The target is the spore protease YyaC from Paenibacillus.

Target sequence: MQLNLFPPLDSRSAERRQKMAGAQLSGFLQSVAAAHPSEPIMFICIGTDRSTGDALGPLVGTRLRESGWTNVIGCLDEPCDSSNLEARLAELPENLLTIAIDACLGHPSTVGYYLAGNQPLLPAESVGMALPAVGRYSIAAVVNTNGPKPYWTLQTTSLRFVMKMAHELADAILQSFPGNRQE

Starting binder sequence: NDDDDDDEDQRIYLFFFRKRLRELAEHPDDAASLTEEDLEELAKAFGGHFDFAAVIRELERLQ

In silico complex, binder last:
Amino acid sequence: MQLNLFPPLDSRSAERRQKMAGAQLSGFLQSVAAAHPSEPIMFICIGTDRSTGDALGPLVGTRLRESGWTNVIGCLDEPCDSSNLEARLAELPENLLTIAIDACLGHPSTVGYYLAGNQPLLPAESVGMALPAVGRYSIAAVVNTNGPKPYWTLQTTSLRFVMKMAHELADAILQSFPGNRQE
Amino acid sequence: NDDDDDDEDQRIYLFFFRKRLRELAEHPDDAASLTEEDLEELAKAFGGHFDFAAVIRELERLQ
Repeated sequence: MQLNLFPPLDSRSAERRQKMAGAQLSGFLQSVAAAHPSEPIMFICIGTDRSTGDALGPLVGTRLRESGWTNVIGCLDEPCDSSNLEARLAELPENLLTIAIDACLGHPSTVGYYLAGNQPLLPAESVGMALPAVGRYSIAAVVNTNGPKPYWTLQTTSLRFVMKMAHELADAILQSFPGNRQE
Repeated sequence: NDDDDDDEDQRIYLFFFRKRLRELAEHPDDAASLTEEDLEELAKAFGGHFDFAAVIRELERLQ
């Protein structure tokens, strides 16, 4: 049995998600809200504060919390990464609508776009641990190109670019869920 | 508006710059292996406003 590890989003998994410009995010999110009219919503913002390229999730989470949305896992003060993801997910109530948010590297033509869909993120098994699928829905922001040095690429990704994408996504979330759909 | 975002940008730039310096200080052999080209590329991530080479040389001097 082969696990479907989360490959770079410039591969087969990109074909299963819809590529969206920032202006299209609110339409996607509003369709999610309409499909789930009464479920409490939790955003799971995956990433670290140890590189600019991996900071999109934590930046989204921080902006959501500063704007009054508190049903969020992952922010700059308390990142949600592979070291604590499983424990954080184990504490979630059942029947919660979860939307996973992460940065990714991708094909050059997708940089600055979002890959969104009705499917979870499948974290890579980078340390030999079986990690759970994350989210009922997912949004991956393509922050840079996938190349031979992905860790260095993430460390040298323009912070201004990542912040622009994070603000764009967080603002789309806040516009699409009027009133706080928590609890 | 964009002006409010620019002020928050400066605070976040400093947050990440300090985090990167702390990581370099925790791994001095890795920091010492960075070339001038690596340091220029790293500085570009922060808009070129931070001199990582000068900071790394100071960290090496204190060891």

Nothing here comes from a binding experiment; every structure and outcome is a computed prediction.

## Step 1: positions 11, 13 and 41

The starting binder is the first incumbent, and it receives p.Arg11Lys, p.Tyr13Arg and p.Glu41Lys. In helix 1, Arg11 grazes target Glu66, and Tyr13 rests against target Leu159 and Met163. In helix 3, Glu41 hydrogen-bonds to target Trp152 and lies against that residue and target Thr156.

Predicted affinity decreases sharply, and the edits are dropped. The variant cannot be placed reliably on the target, so its contacts are unknown. Putting a charge where an aromatic ring covered hydrophobic side chains is a plausible cause, but no edit is isolated.

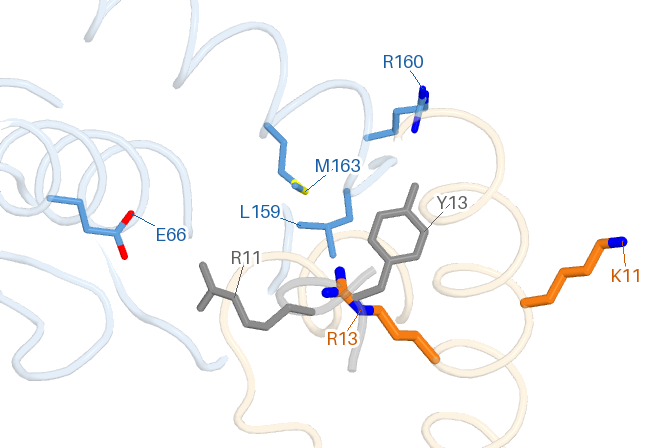
Binder edits p.Tyr13Arg and p.Arg11Lys laid onto the incumbent's pose, with old side chains gray, new ones orange, and target Glu66, Leu159, Arg160 and Met163 blue. Here and below, any dashes link polar atoms that lie close in one sampled model; only those that persist from model to model count as bonds in the text.

## Step 2: position 6

The edit p.Asp6Phe falls in the binder's acidic N-terminal loop, where Asp6 has no lasting contact with the target.

Predicted binding is improved, and this variant becomes the incumbent. Phe6 does not settle on the target either, so the contacts leave the gain unexplained.

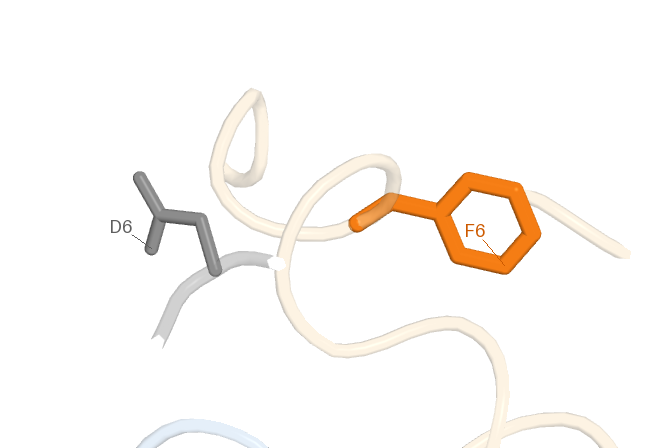
Binder edit p.Asp6Phe, with the old binder laid onto the new pose and no target residue near enough to draw.

## Step 3: position 9

In helix 1, p.Asp9Glu lengthens an acidic side chain by one methylene group. The original Asp9 sits against target Met163.

The predicted effect is strongly negative, so Asp9 stays. Glu9 still touches target Met163 and adds a salt bridge to target Arg160. These contacts do not account for the loss, and they show that a new ion pair is no guarantee of a better design.

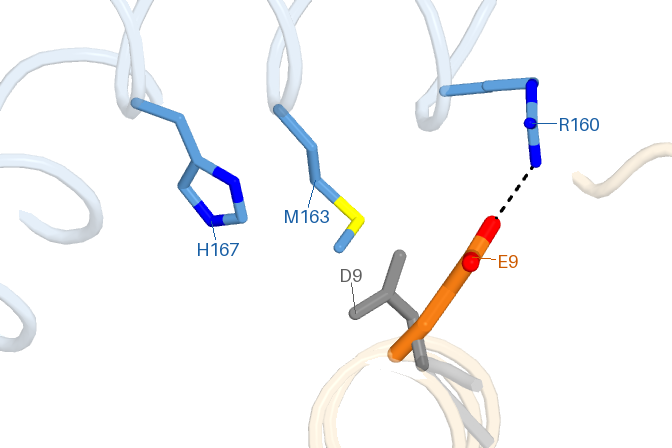
Binder edit p.Asp9Glu beside target Arg160, Met163 and His167.

## Step 4: position 24

This step makes p.Leu24Gln in helix 1. Leu24 has no consistent partner on the target.

The edit is predicted to diminish binding greatly and is discarded. No dependable bound arrangement emerges. Leu24 may help hold the binder's own helices together, a job that a polar amide would do poorly, though this is an inference.

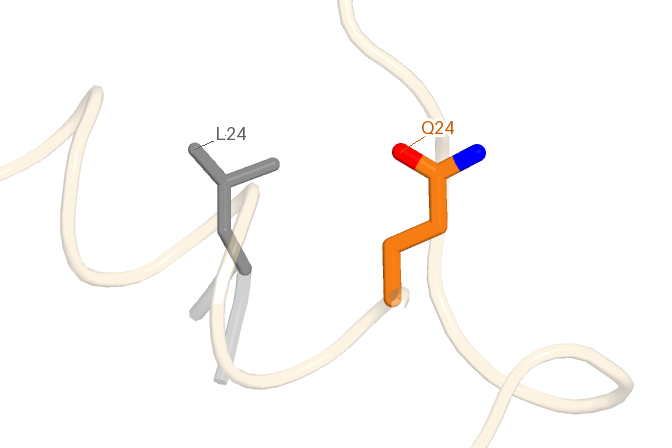
Binder edit p.Leu24Gln laid onto the incumbent's pose, with no target residue close enough to show.

## Step 5: positions 15, 22 and 41

The edits are p.Phe15Tyr and p.Arg22Glu in helix 1, with p.Glu41Gln in helix 3. Phe15 lies against target Asp49 and Leu76, while Arg22 makes no regular contact. Glu41 hydrogen-bonds to target Trp152 and also touches target Thr156.

Predicted affinity increases, and all three edits join Phe6 in the incumbent. Tyr15 stays against target Asp49 and now hydrogen-bonds to it and to the backbone of target Leu76. Gln41 preserves the contacts of the glutamate, and Glu22 remains unengaged. The tyrosine hydroxyl is an attractive explanation, since it gives polar groups in the target's loops a partner, but the gain belongs to the set as a whole.

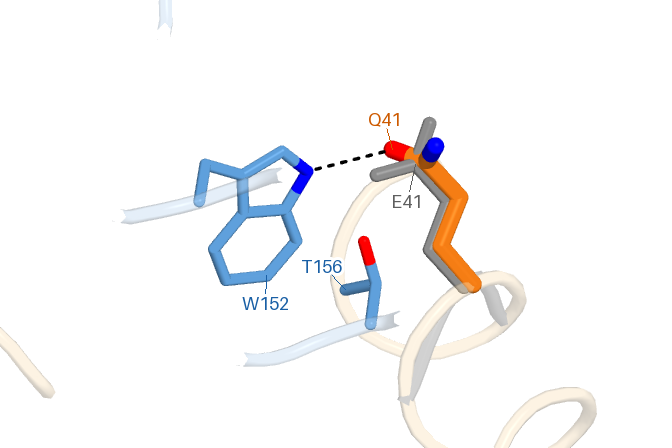
Binder edit p.Glu41Gln with target Trp152 and Thr156.

## Step 6: position 20

Binder Arg20, in helix 1, lies along target Gln155 and hydrogen-bonds to it. The edit p.Arg20Val substitutes a short, branched hydrocarbon.

Predicted binding is reduced, and the incumbent keeps Arg20. Val20 only brushes target Gln155. The loss of reach and of side-chain hydrogen bonding probably explains the decline.

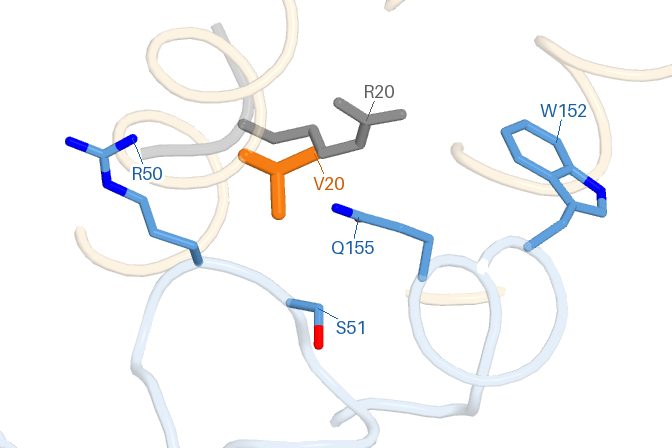
Binder edit p.Arg20Val among target Arg50, Ser51, Trp152 and Gln155.

## Step 7: positions 3, 16 and 24

Here p.Asp3Ala in the N-terminal loop accompanies p.Phe16Ile and p.Leu24Gln in helix 1. Asp3 and Leu24 have no persistent target contacts, whereas Phe16 nestles among target Asp49, Ala55, Leu76 and Leu159.

The combination is predicted to diminish binding severely, and none of it is kept. The variant's position on the target is too uncertain to interpret. Since p.Leu24Gln already causes a large predicted loss by itself, this step says little about the other two edits.

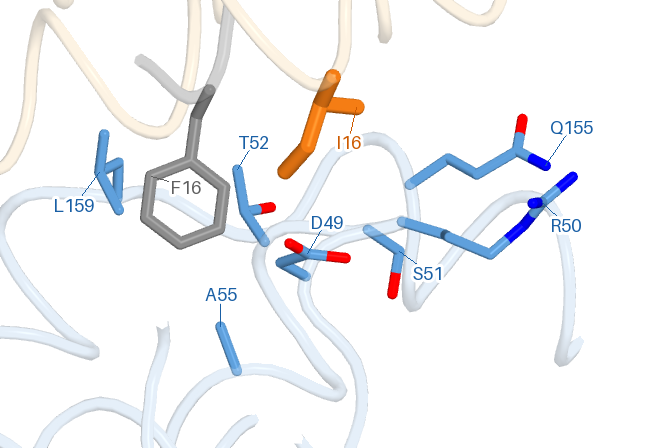
Binder edit p.Phe16Ile laid onto the incumbent's pose, near target residues including Asp49, Thr52, Ala55 and Leu159.

## Step 8: positions 8, 15 and 16

Helix 1 receives p.Glu8Arg, p.Tyr15His and p.Phe16Ile. In the incumbent, Glu8 has no stable target partner, and Tyr15 hydrogen-bonds to target Asp49 and the backbone of target Leu76. Phe16 contacts target Asp49, Ala55, Leu76 and Leu159.

Predicted binding is essentially unchanged, so the incumbent stands. Arg8 forms a salt bridge with target Glu66 but approaches the like charge of target Arg63. His15 retains the tyrosine's hydrogen-bond partners and also leans on target Leu76. Ile16 reaches only target Leu76 and Leu159.

Elsewhere, binder Ile12 gains contact with target Leu59, and binder Tyr13 with target Met163. Binder Lys19 now touches target Arg50 but loses its salt bridge to target Asp49. Gains and losses may roughly cancel.

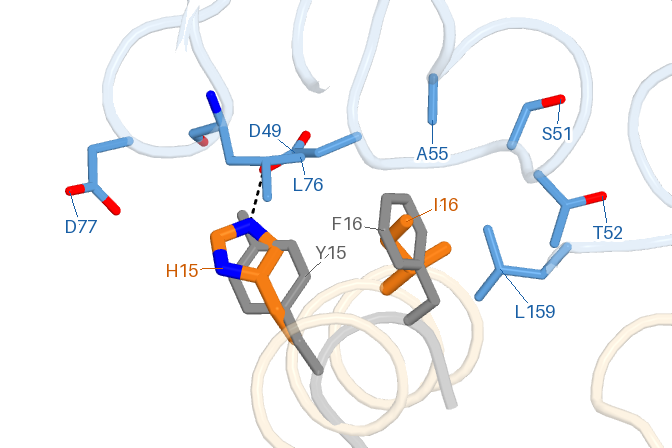
Binder edits p.Phe16Ile and p.Tyr15His, with target residues including Asp49, Ala55, Leu76 and Leu159.

## Step 9: position 16

Now p.Phe16Ile is made alone. It removes the helix 1 ring that sits among target Asp49, Ala55, Leu76 and Leu159.

Predicted affinity decreases steeply, and Phe16 is retained. The variant finds no trustworthy placement on the target. Isoleucine, smaller and branched close to the backbone, probably fills this site less well than a flat ring. The neutral result of step 8 suggests that the accompanying edits there compensate for it.

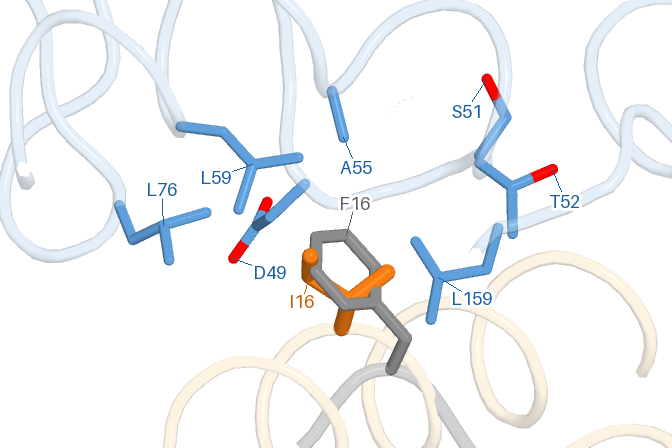
Binder edit p.Phe16Ile at the site that includes target Asp49, Ala55, Leu59, Leu76 and Leu159.

## Step 10: position 8

The single edit p.Glu8Arg reverses a charge early in helix 1, where Glu8 has no sustained contact with the target.

The predicted effect is negative, and the edit is not carried forward. Arg8 again pairs with target Glu66 while lying near target Arg63. Binder Ile12 and Tyr13 again pick up target Leu59 and Met163, respectively. Repulsion from target Arg63 may outweigh these additions, as a charge here faces neighbors of both signs.

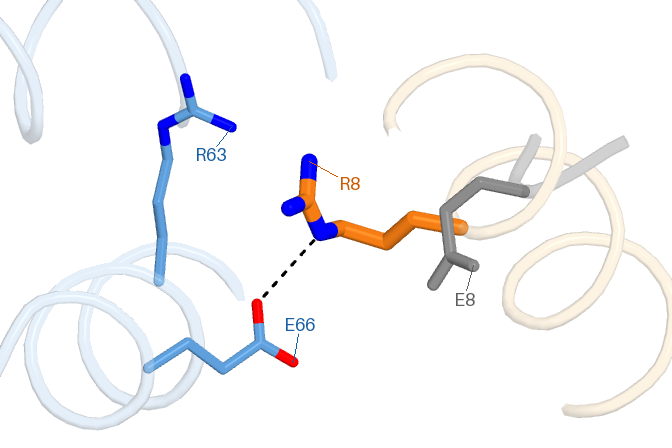
Binder edit p.Glu8Arg with target Arg63 and Glu66.

## Step 11: positions 8, 16 and 29

This step combines p.Glu8Arg and p.Phe16Ile with p.Asp29Pro in helix 2. Of the old residues, only Phe16 engages the target consistently, at Asp49, Ala55, Leu76 and Leu159.

Predicted binding is greatly reduced, leaving the incumbent in place. Arg8 forms its salt bridge to target Glu66, Ile16 touches only target Leu159, and Pro29 finds no partner. Binder Lys19 loses its salt bridge to target Asp49.

The contrast with step 8 hints that His15 helps the binder tolerate Ile16. However, proline could also disturb helix 2, and the two explanations cannot be separated.

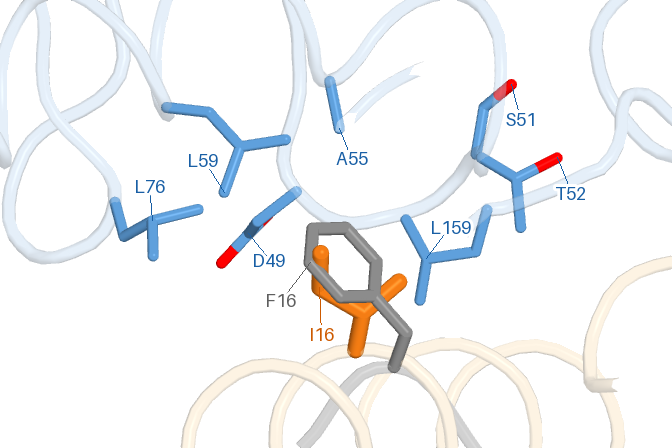
Binder edit p.Phe16Ile, drawn with target residues including Asp49, Ala55, Leu76 and Leu159.

## Step 12: position 62

In helix 4, p.Leu62Ala trims a leucine that has no regular contact with the target.

The edit is predicted to diminish binding substantially and is set aside. Ala62 is no more engaged than the leucine, yet the binder shifts on the target. Binder Leu34 and Asp38 leave target Trp152, and binder Gln41 loses its hydrogen bond to that residue. Binder Ile12 meets target Leu59, while binder Glu8 pairs with target Arg63 close to the like charge of target Glu66. Leu62 may support the fold that presents helix 3 to the target.

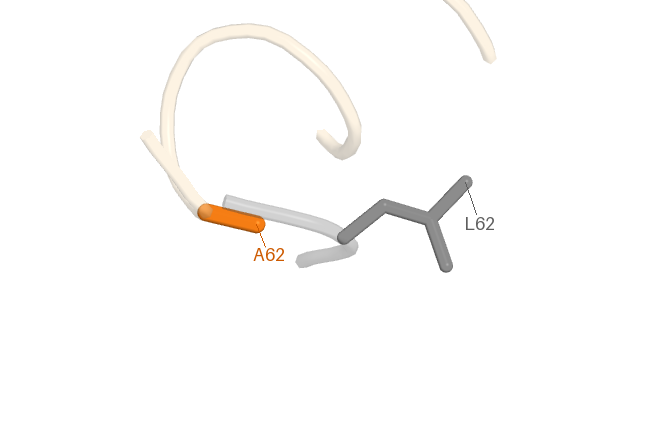
Binder edit p.Leu62Ala, with the old binder laid onto the new pose and no target residue within drawing range.

## Step 13: position 23

Binder Glu23, in helix 1, forms a salt bridge with target Arg50. The edit p.Glu23Ala removes its carboxylate.

Predicted affinity decreases by a wide margin, so Glu23 remains. Ala23 has no lasting target contact, and the binder moves. Its Lys19 no longer rests on target Asp49, and its Leu34 and Asp38 come away from target Trp152. Binder Glu8 and Ile12 acquire the same neighbors as in step 12. The salt bridge to target Arg50 appears to help set the orientation of the whole binder.

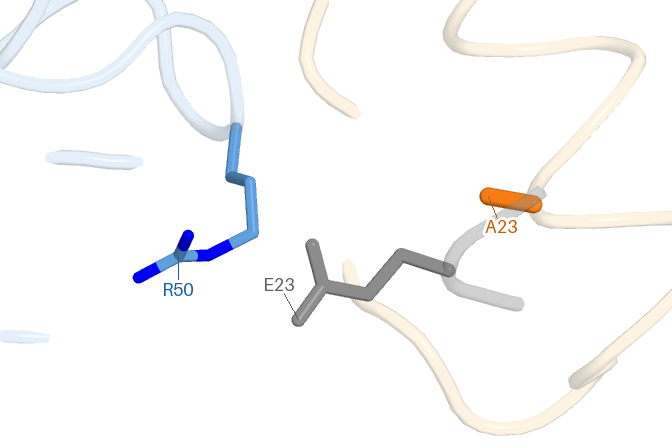
Binder edit p.Glu23Ala next to target Arg50.

## Step 14: positions 16, 23 and 38

The edits p.Phe16Leu, p.Glu23Asp and p.Asp38Glu keep each side chain hydrophobic or acidic while changing its size. In helix 1, Phe16 contacts target Asp49, Ala55, Leu76 and Leu159, and Glu23 pairs with target Arg50. In helix 3, Asp38 lies against target Trp152.

The predicted effect is heavily negative, and all three are dropped. No reliable complex is available to show new contacts. Leucine may fill the ring's site poorly, and aspartate may fall short of target Arg50, but the loss cannot be assigned to any one edit.

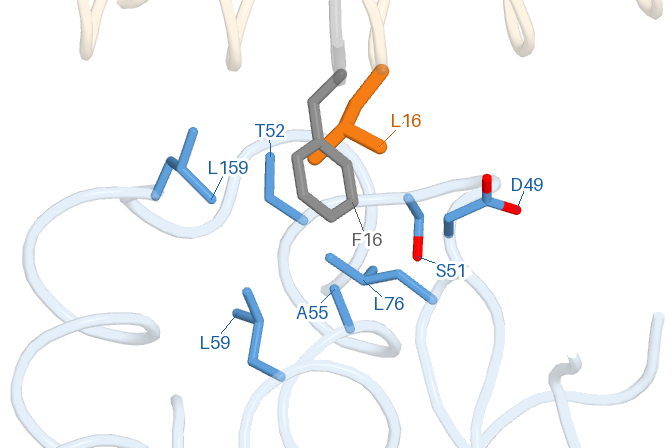
Binder edit p.Phe16Leu with target residues including Asp49, Ala55, Leu59, Leu76 and Leu159.

## Step 15: positions 9, 20 and 45

Helix 1 takes p.Asp9Glu and p.Arg20Glu, and helix 3 takes p.Ala45Ser. Asp9 touches target Met163, and Arg20 hydrogen-bonds to target Gln155. Ala45 sits on target Thr156 and shares a backbone-to-backbone hydrogen bond with target Leu159.

Predicted binding is much reduced, and the incumbent holds. Glu9 forms a salt bridge to target Arg160 but leaves target Met163. Glu20 and Ser45 keep their predecessors' contacts. Binder Gln41 adds a hydrogen bond to target Thr156, and binder Glu8 comes near the like charge of target Glu66. Given step 3, p.Asp9Glu could be enough to cause the loss, although the other edits may contribute.

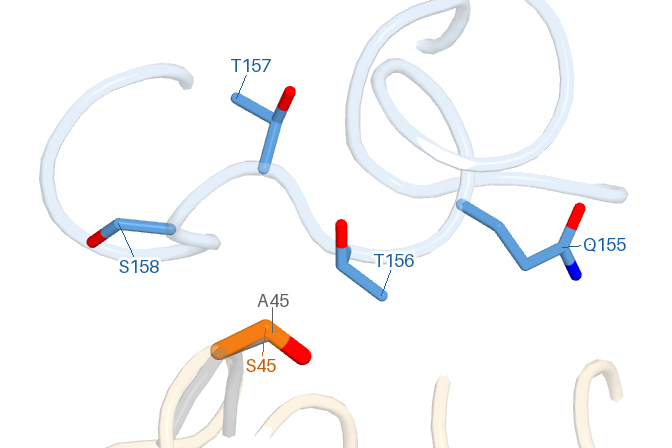
Binder edit p.Ala45Ser alongside target Gln155, Thr156, Thr157 and Ser158.

## The final design

The best design is the incumbent from step 5, carrying p.Asp6Phe, p.Phe15Tyr, p.Arg22Glu and p.Glu41Gln. Together these edits are predicted to boost binding greatly over the start, and the interface is modelled with confidence.

Final binder sequence: NDDDDFDEDQRIYLYFFRKRLEELAEHPDDAASLTEEDLEQLAKAFGGHFDFAAVIRELERLQ

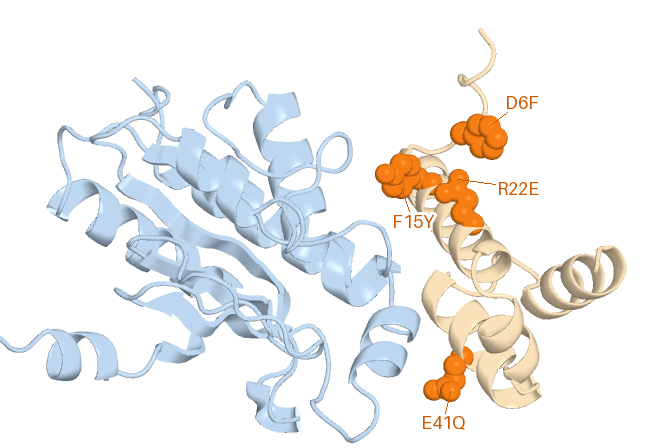
The whole final complex, with the target pale blue, the binder pale orange, and side chains that differ from the start as orange spheres.

## What the predictions favor

Binder helix 1 carries much of the interface. The predictions favor phenylalanine at position 16, against target Asp49, Ala55, Leu76 and Leu159. Binder Asp9 and Ile12 cover target Met163, and binder Tyr13 covers target Leu159. At position 15, a ring able to hydrogen-bond to target Asp49 and the Leu76 backbone seems suitable, though it is never tested alone.

Farther along, the favored side chains are long and polar. Binder Lys19 pairs with target Asp49, Arg20 hydrogen-bonds to target Gln155, and Glu23 and Glu26 pair with target Arg50.

A second patch gathers binder Leu34, Asp38, Gln41 and Leu42 around target Trp152, with Gln41 supplying a hydrogen bond. Nearby, the small Ala45 lies on target Thr156 and bonds to the backbone of target Leu159, while Phe46 rests on target Thr52.

The predictions disfavor shortening binder positions 20 and 23 to nonpolar residues, and replacing Phe16 with an aliphatic side chain without compensating edits. They also disfavor Arg8 or Glu9 as single edits, despite the salt bridges these add. Finally, they favor keeping binder Leu24 and Leu62, which make no lasting target contact but probably support the fold that holds both patches in place.